# Editing a minibinder against a MoaD/ThiS family protein

The starting design was a 63-residue minibinder that rested its first and third helices against a MoaD/ThiS family protein from Chloroflexota. All structures and effects on binding described here were computed, not measured in a laboratory.

Target sequence: MSDEEKAAVTLRLPSTLSAYSGGKSQISLRADTVEQLLALLAQQHPRVWERLCTEQGHVREHVKIFVNNEVISGHHGLKTSLKPGQEVIVLPATFGA

Starting binder sequence: SPPVSLMYIVERGIDAMQNPDVTEDEFRRYVRSLLDRSNLTERQKEKRLEVFLDVFREYRREQ

Predicted complex (target, then binder):
Amino acid sequence: MSDEEKAAVTLRLPSTLSAYSGGKSQISLRADTVEQLLALLAQQHPRVWERLCTEQGHVREHVKIFVNNEVISGHHGLKTSLKPGQEVIVLPATFGA
Amino acid sequence: SPPVSLMYIVERGIDAMQNPDVTEDEFRRYVRSLLDRSNLTERQKEKRLEVFLDVFREYRREQ
Repeated sequence: MSDEEKAAVTLRLPSTLSAYSGGKSQISLRADTVEQLLALLAQQHPRVWERLCTEQGHVREHVKIFVNNEVISGHHGLKTSLKPGQEVIVLPATFGA
Repeated sequence: SPPVSLMYIVERGIDAMQNPDVTEDEFRRYVRSLLDRSNLTERQKEKRLEVFLDVFREYRREQ
């Protein structure tokens, strides 16, 4: 019941990350902030999460996160609010290999 | 014709980053041309371009 009160958002994954999501180009998540979205990602798609975040849970340097077409800034940007129907797009700086 | 999406620009940018023959100046021009086909303001386009350039430079540093 509580999860249904959170914003239903779409995390869009570039093709370089789809290998880590079992081939999915997008993931539906219910989260009110980017921080909550990343926490859910760590639980549901840990391989994707590892490409975006350090072991300490910080977003990796040069990884970019866009919320509804706007880039969010560093650590403080994790408090960015999410609204239903918004897209979150990630742009990794490195490609796995 | 309809404006290009951010996701389209992200995918095209990644393809260009992976092409070793593409210079930073060529990448900048290419991404700017894609942004110009979006519905973004000039300020938004400049901010996005800097974001893509930051990623490009980091990717190339690791190569």

On binder helix 1, Leu6, Met7, Val10 and Ile14 covered a largely hydrophobic target surface that included Pro14, Phe66, Ile89 and Leu91. Binder Glu11 hydrogen-bonded to target Ser15, and binder Gln18 lay against target Phe95.

On helix 3, binder Gln44 and Arg48 engaged the target loop bearing Asn69 and Glu70. Binder Val51, Phe52 and Val55 sat over the target strands carrying Lys64, Phe66 and Leu91. Further along, binder Asp54 formed a salt bridge with target Lys64 and joined Glu58 in hydrogen-bonding to target His62, while binder Tyr59 met target Phe95. This design was the first baseline.

## Round 1: Val51→Leu + Asp54→Asn

Val51→Leu + Asp54→Asn was predicted to diminish binding greatly. Val51 had rested on target Lys64, Phe66 and Val71, while Asp54 engaged target His62 and Lys64. The variant could not be placed reliably, so its contacts were unknown. Extra bulk at position 51 or the lost charge at 54 might have been responsible. Neither edit was kept.

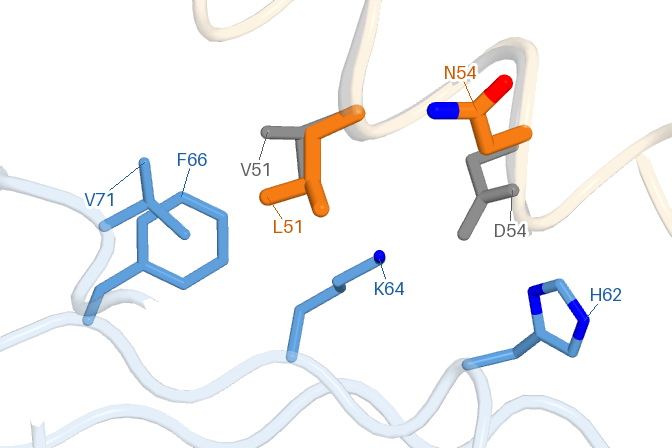
Val51→Leu + Asp54→Asn laid onto the baseline pose, with old side chains gray, new ones orange, and target His62, Lys64, Phe66 and Val71 blue. Throughout, dashed lines are the polar contacts of just the one model drawn; the discussion ignores those that don't recur across predictions.

## Round 2: Lys47→Arg

With Lys47→Arg, predicted affinity stayed about level. The lysine on helix 3 had only grazed target Val71, whereas arginine formed a salt bridge with target Glu70. That glutamate already paired with binder Arg48, so another positive partner may have added little. The baseline kept its lysine.

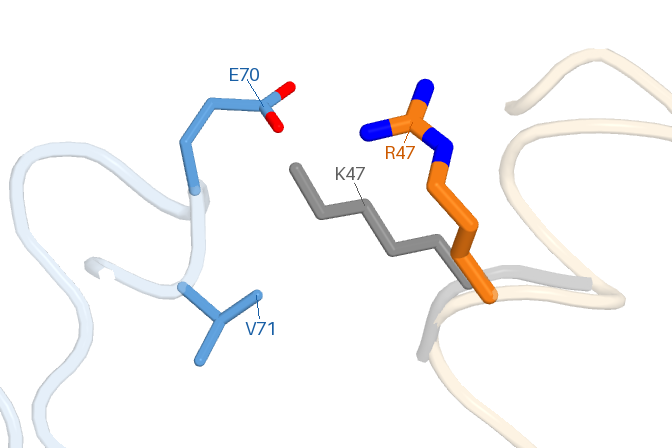
Lys47→Arg beside target Glu70 and Val71.

## Round 3: Leu6→Tyr + Tyr59→Phe

Leu6→Tyr + Tyr59→Phe ranked far worse and was dropped. Leu6 had touched target Phe66, Asn69 and Ile89, but tyrosine retained only Ile89. Phe59 still met target Phe95. Elsewhere, the salt bridges to target Glu70 and Lys64 disappeared. A bulky ring at position 6 may have disturbed the binder's seating, although the two edits were not separated.

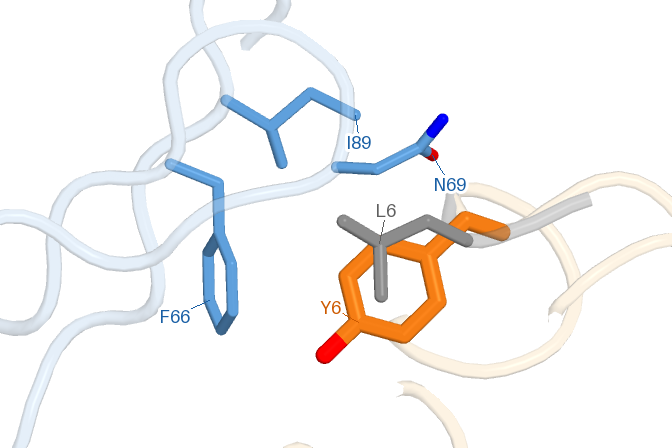
Leu6→Tyr with target Phe66, Asn69 and Ile89.

## Round 4: Glu11→Asp

The modelled interaction got weaker with Glu11→Asp. Glutamate had lain against target Pro14 and hydrogen-bonded to both the backbone and side chain of target Ser15. Aspartate scarcely reached either residue. It has the same charge but is one methylene shorter, which suggested that reach mattered here. Glu11 stayed.

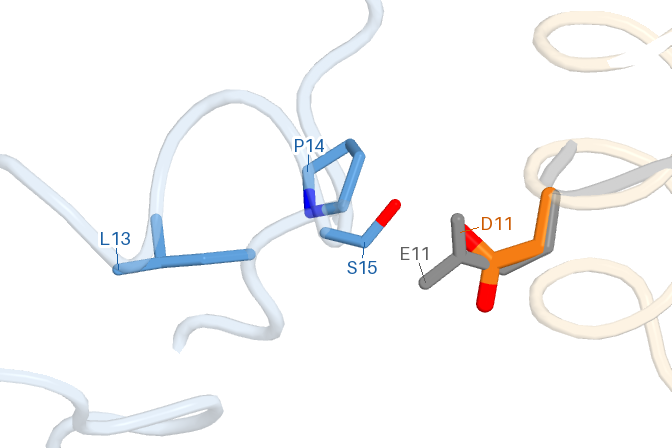
Glu11→Asp near target Leu13, Pro14 and Ser15.

## Round 5: Val51→Ala

Val51→Ala was predicted to boost binding and entered the baseline. Alanine remained against target Lys64 and Phe66 but let go of target Val71. Nearby, binder Lys47 replaced Arg48 as the salt-bridge partner of target Glu70, and Arg48 gained a hydrogen bond to the backbone of target Asn68. A smaller side chain may have let helix 3 settle more comfortably, and alanine also suits a helix better than branched valine does.

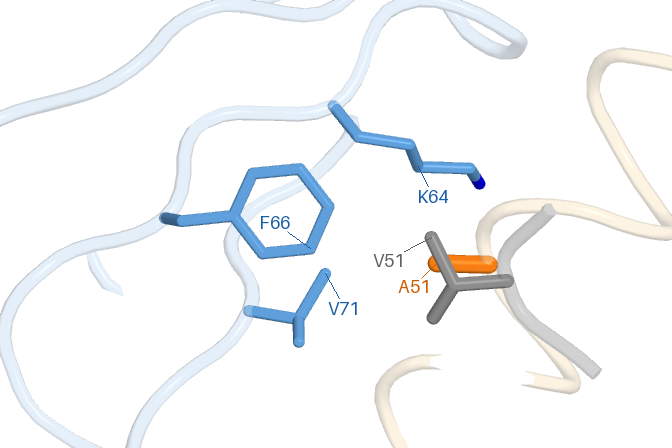
Val51→Ala facing target Lys64, Phe66 and Val71.

## Round 6: Val55→Ile

Predicted affinity fell with Val55→Ile, so valine was retained. Isoleucine preserved the packing against target Lys64 and Leu91 and also reached target Phe95. The contacts did not explain the decline, though the extra methyl group may have been awkward to accommodate beneath helix 3.

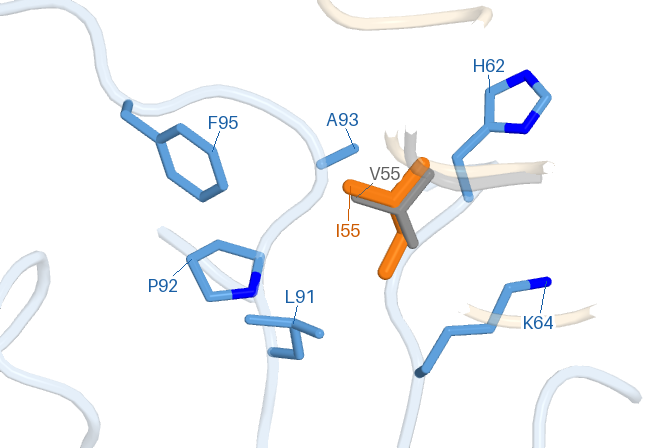
Val55→Ile among target Lys64, Leu91, Phe95 and their neighbors.

## Round 7: Glu58→Tyr + Glu62→Gln

Glu58→Tyr + Glu62→Gln was computed to be favorable, and both edits were carried forward. Near the end of helix 3, Glu58 had touched and hydrogen-bonded to target His62. Tyrosine gave up that bond and lay against both His62 and Ala93 of the target. Glu62 had brushed target Thr94, while glutamine made no lasting contact. Broader packing or the removal of negative charge could have helped, but neither edit could be credited alone.

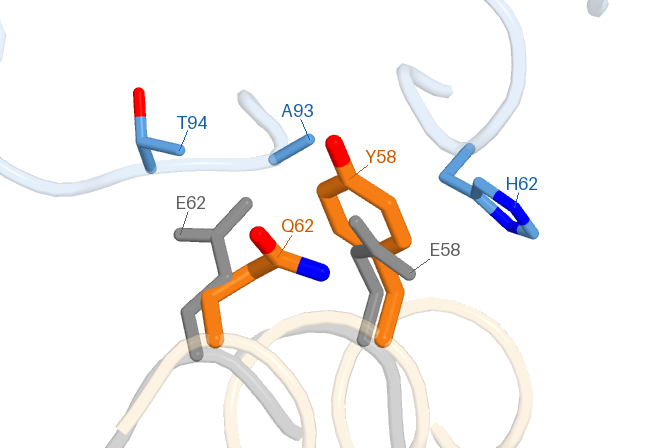
Glu58→Tyr + Glu62→Gln with target His62, Ala93 and Thr94.

## Round 8: Val55→Gln

Val55→Gln made the modelled interaction much weaker and was discarded. Like valine, glutamine touched target Lys64 and Leu91, and it added hydrogen bonds to the backbone of target His62 and Pro92. Those bonds apparently could not repay the cost of fitting a longer, polar side chain into a mostly nonpolar spot.

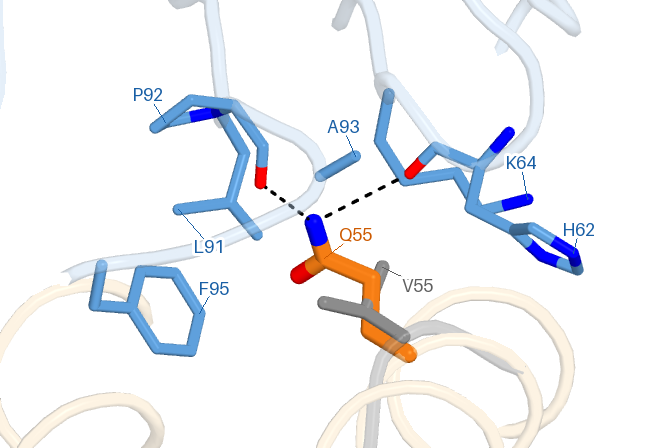
Val55→Gln near target His62, Lys64, Leu91 and Pro92.

## Round 9: Gln18→Glu + Asp54→Glu

The pair Gln18→Glu + Asp54→Glu ranked worse, leaving the baseline unchanged. Binder position 18 lost its packing against target Phe95 and only skimmed target Thr16. Glu54 kept the salt bridge to target Lys64 but lacked aspartate's hydrogen bond to target His62. The longer acid may have been poorly shaped to serve both partners, though either edit could have contributed.

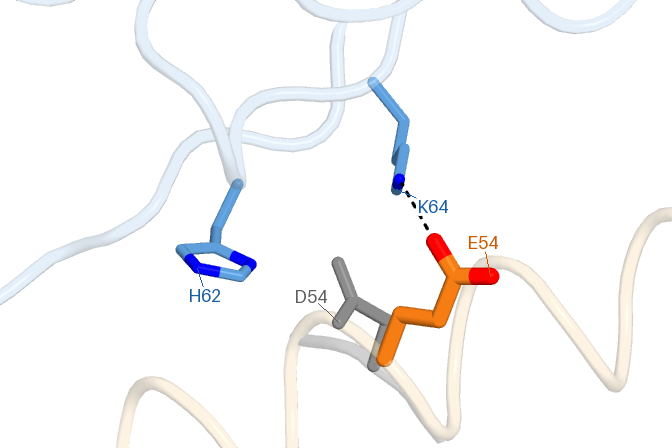
Asp54→Glu beside target His62 and Lys64.

## Round 10: Met7→Trp

Met7→Trp was computed to be unfavorable and was not kept. Methionine had spread across target Arg12, Leu13, Pro14 and Ile89, whereas tryptophan held only Arg12 and Ile89. New contacts from binder Val10 and Ile14 did not make up the difference. A flexible chain probably followed this surface better than a broad, rigid ring.

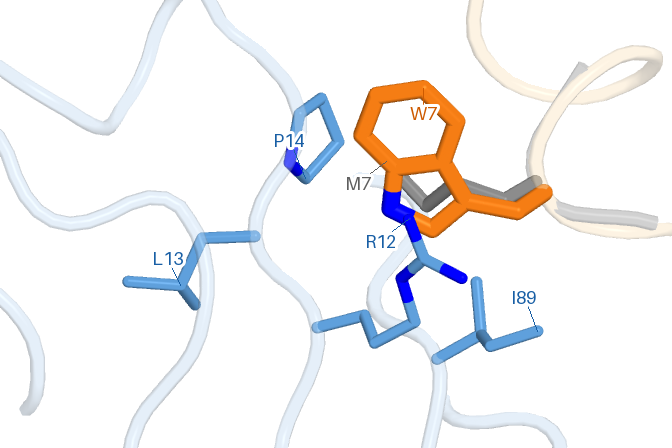
Met7→Trp against target Arg12, Leu13, Pro14 and Ile89.

## Round 11: Leu6→Arg + Tyr58→Phe

Predicted affinity fell sharply with Leu6→Arg + Tyr58→Phe, and the baseline stood. Leu6 had rested on target Phe66 and Ile89, and Tyr58 on target His62 and Ala93. No dependable binding arrangement emerged for the variant. Placing a charge on a hydrophobic patch seemed a likelier cause than removing a hydroxyl, but this remained an inference.

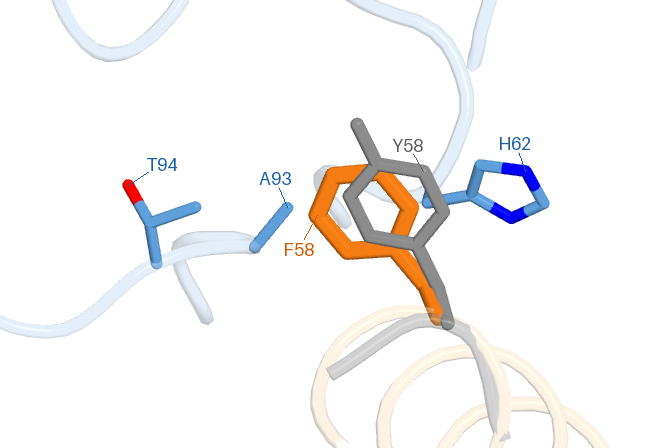
Tyr58→Phe laid onto the baseline pose, with target His62, Ala93 and Thr94.

## Round 12: Arg61→Lys

Arg61→Lys was computed to be roughly neutral. Arginine had made only glancing contact with target His62, and lysine had no steady partner. This position near the binder's C-terminus seemed too peripheral for a charge-preserving swap to matter. Arg61 remained.

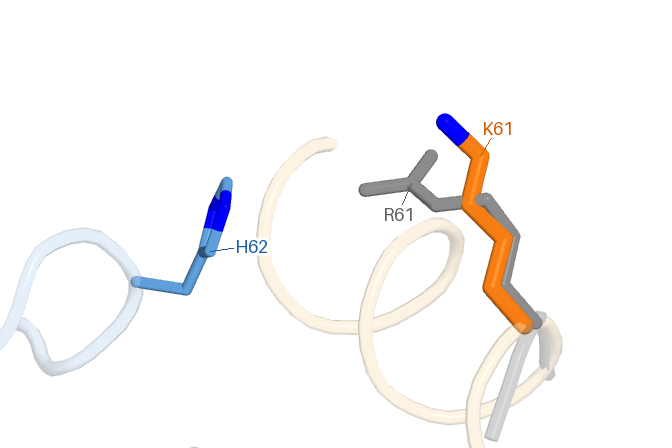
Arg61→Lys near target His62.

## Round 13: Asp54→Met

Asp54→Met was predicted to diminish binding and was set aside. Methionine still leaned on target Lys64, but the salt bridge to it and the hydrogen bond to target His62 were gone. As a single edit, it suggested that nonpolar packing could not replace aspartate's polar interactions here.

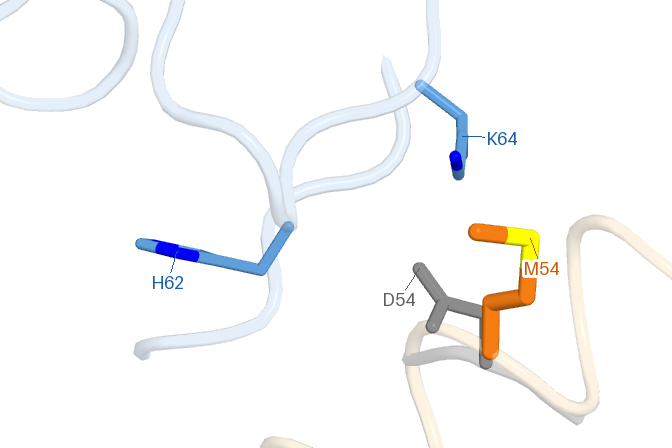
Asp54→Met with target His62 and Lys64.

## Round 14: Tyr58→Ser

With Tyr58→Ser, the design ranked worse, so tyrosine stayed. Serine touched target His62 but no longer reached target Ala93, and contacts also shifted around the distant target residues Asn69 and Glu70. The small side chain was probably too short to span the surface that tyrosine had covered.

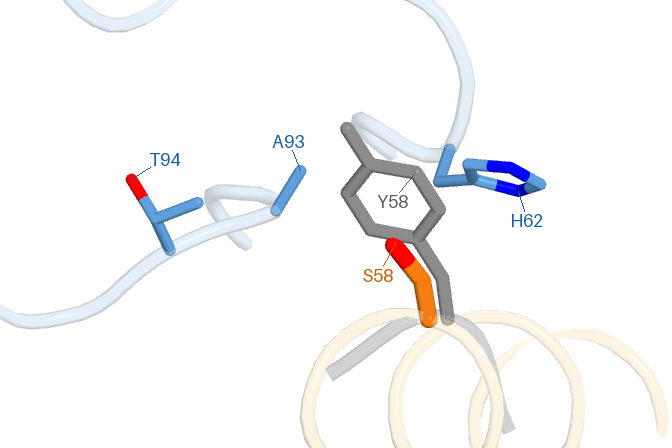
Tyr58→Ser beside target His62, Ala93 and Thr94.

## Round 15: Arg48→Asn

The modelled interaction got stronger with Arg48→Asn, which joined the baseline. Both side chains lay against target Phe66, but arginine's hydrogen bond to the backbone of target Asn68 gave way to bonds with the backbone of target Asn69 and Val71. Binder Leu6 and Leu40 now touched target Asn69 as binder Gln44 released it, and binder Arg43 gained a salt bridge with target Glu70. The compact amide, able to donate and accept hydrogen bonds, appeared to match this loop's backbone well.

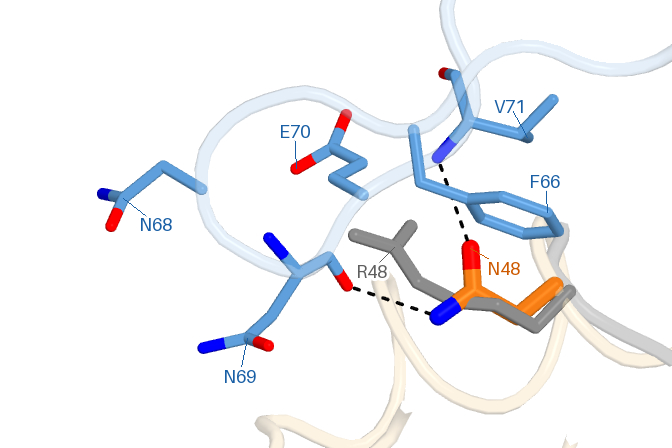
Arg48→Asn with target Phe66 and the target loop from Asn68 to Val71.

## Round 16: Gln18→Glu + Tyr58→Glu

Gln18→Glu + Tyr58→Glu ranked about the same and was not adopted. Glu18 only brushed target Thr16 and Phe95, losing glutamine's closer contact with the latter. Glu58 covered target His62 and Ala93 as tyrosine had. Unless the edits offset each other, position 58 seemed to need reach more than an aromatic ring, a further reason not to credit round 7 to tyrosine alone.

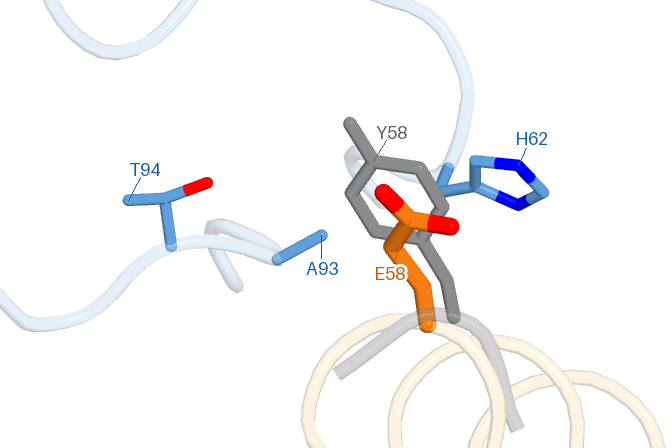
Tyr58→Glu facing target His62, Ala93 and Thr94.

## Round 17: Val55→Ala

Predicted affinity hardly moved with Val55→Ala, and the baseline kept valine. Alanine largely withdrew from target Lys64 and Leu91, so valine's packing there apparently offered little net benefit. Taken with the isoleucine and glutamine variants, this suggested that position 55 tolerated shrinking better than growing.

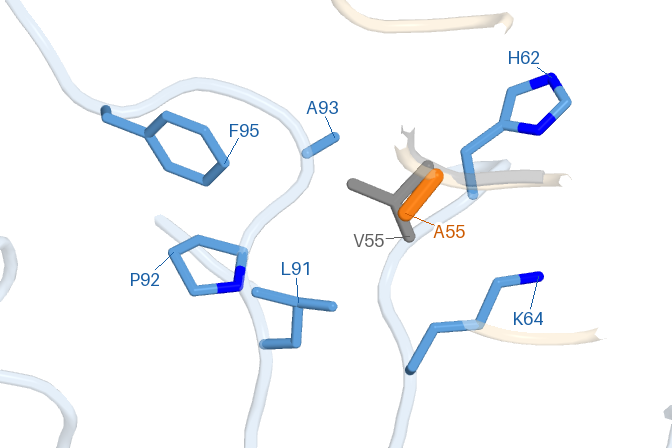
Val55→Ala near target Lys64, Leu91 and surrounding residues.

## Round 18: Arg43→Ser + Asn48→Tyr

Arg43→Ser + Asn48→Tyr was computed to be unfavorable, and neither edit was retained. Serine lost the salt bridge to target Glu70, as did the unedited binder Lys47. Tyrosine lay across target Phe66, Asn69 and Val71 without asparagine's backbone hydrogen bonds. The thinning of this polar network probably caused the decline, but each edit's share was unclear.

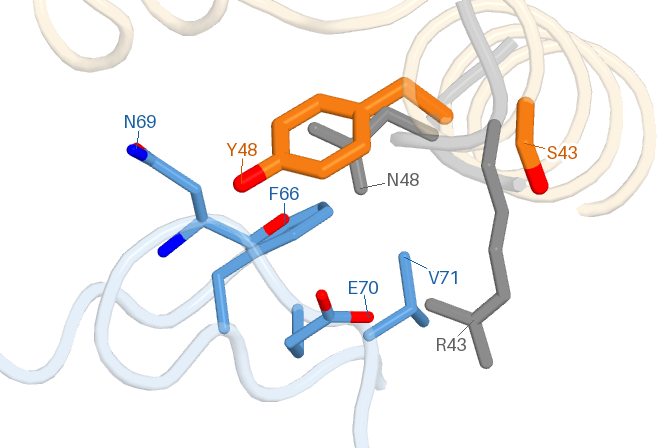
Arg43→Ser + Asn48→Tyr with target Phe66, Asn69, Glu70 and Val71.

## Round 19: Asn48→Asp + Ala51→Trp

Asn48→Asp + Ala51→Trp was predicted to diminish binding severely and was dropped. Aspartate stayed on target Phe66 but lost the backbone hydrogen bonds, perhaps because its side chain lacks a donor. Tryptophan touched target Lys64 and Val71, as alanine had, while binder Phe52 parted from target Phe66. Crowding at position 51 and a new negative charge near target Glu70 were both plausible contributors.

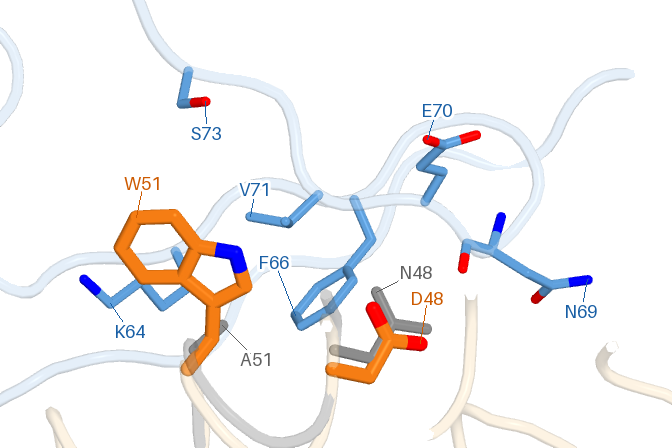
Asn48→Asp + Ala51→Trp among target Lys64, Phe66, Asn69, Glu70 and Val71.

## The final design

The best design was the baseline established in round 15, carrying Arg48→Asn + Val51→Ala + Glu58→Tyr + Glu62→Gln. It ranked far better than the start, and its interface was predicted with confidence.

Final binder sequence: SPPVSLMYIVERGIDAMQNPDVTEDEFRRYVRSLLDRSNLTERQKEKNLEAFLDVFRYYRRQQ

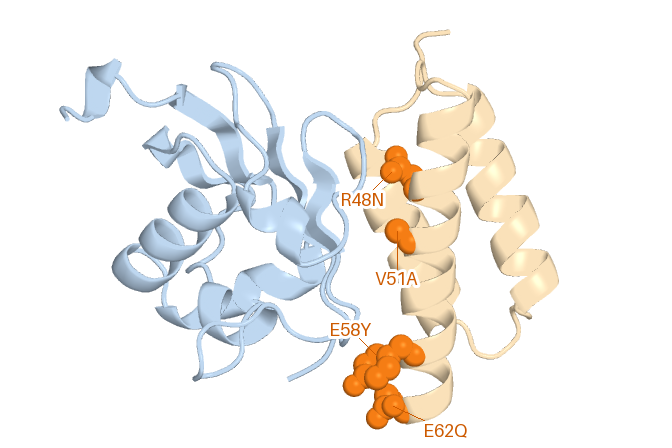
The whole final complex, with the target pale blue, the binder pale orange, and side chains that differ from the start as orange spheres.

## What this target wants from a binder

On helix 1, the predictions favored nonaromatic hydrophobic side chains. Binder Leu6 and Met7, alongside the untested Ile14, covered the target surface around Pro14, Phe66, Ile89 and Leu91. Position 11 did better with glutamate, long enough to hydrogen-bond to target Ser15, than with aspartate.

On helix 3, they favored asparagine at 48 for the backbone of target Asn69 and Val71, with binder Arg43 and Lys47 pairing with target Glu70. Small residues suited the positions over the target strands: alanine at 51, and valine or alanine at 55. Aspartate was preferred at 54, where it served both target His62 and Lys64. Position 58 appeared to want enough length to span target His62 and Ala93.

The predictions disfavored tryptophan at binder position 7, methionine at 54, residues larger than valine at 55, and serine at 58. Paired edits also cautioned, less conclusively, against tyrosine or arginine at 6, tyrosine or aspartate at 48, and bulk at 51. Added contacts did not reliably raise predicted affinity, and the favored designs combined a compact central face with polar groups sized to meet the target's loops.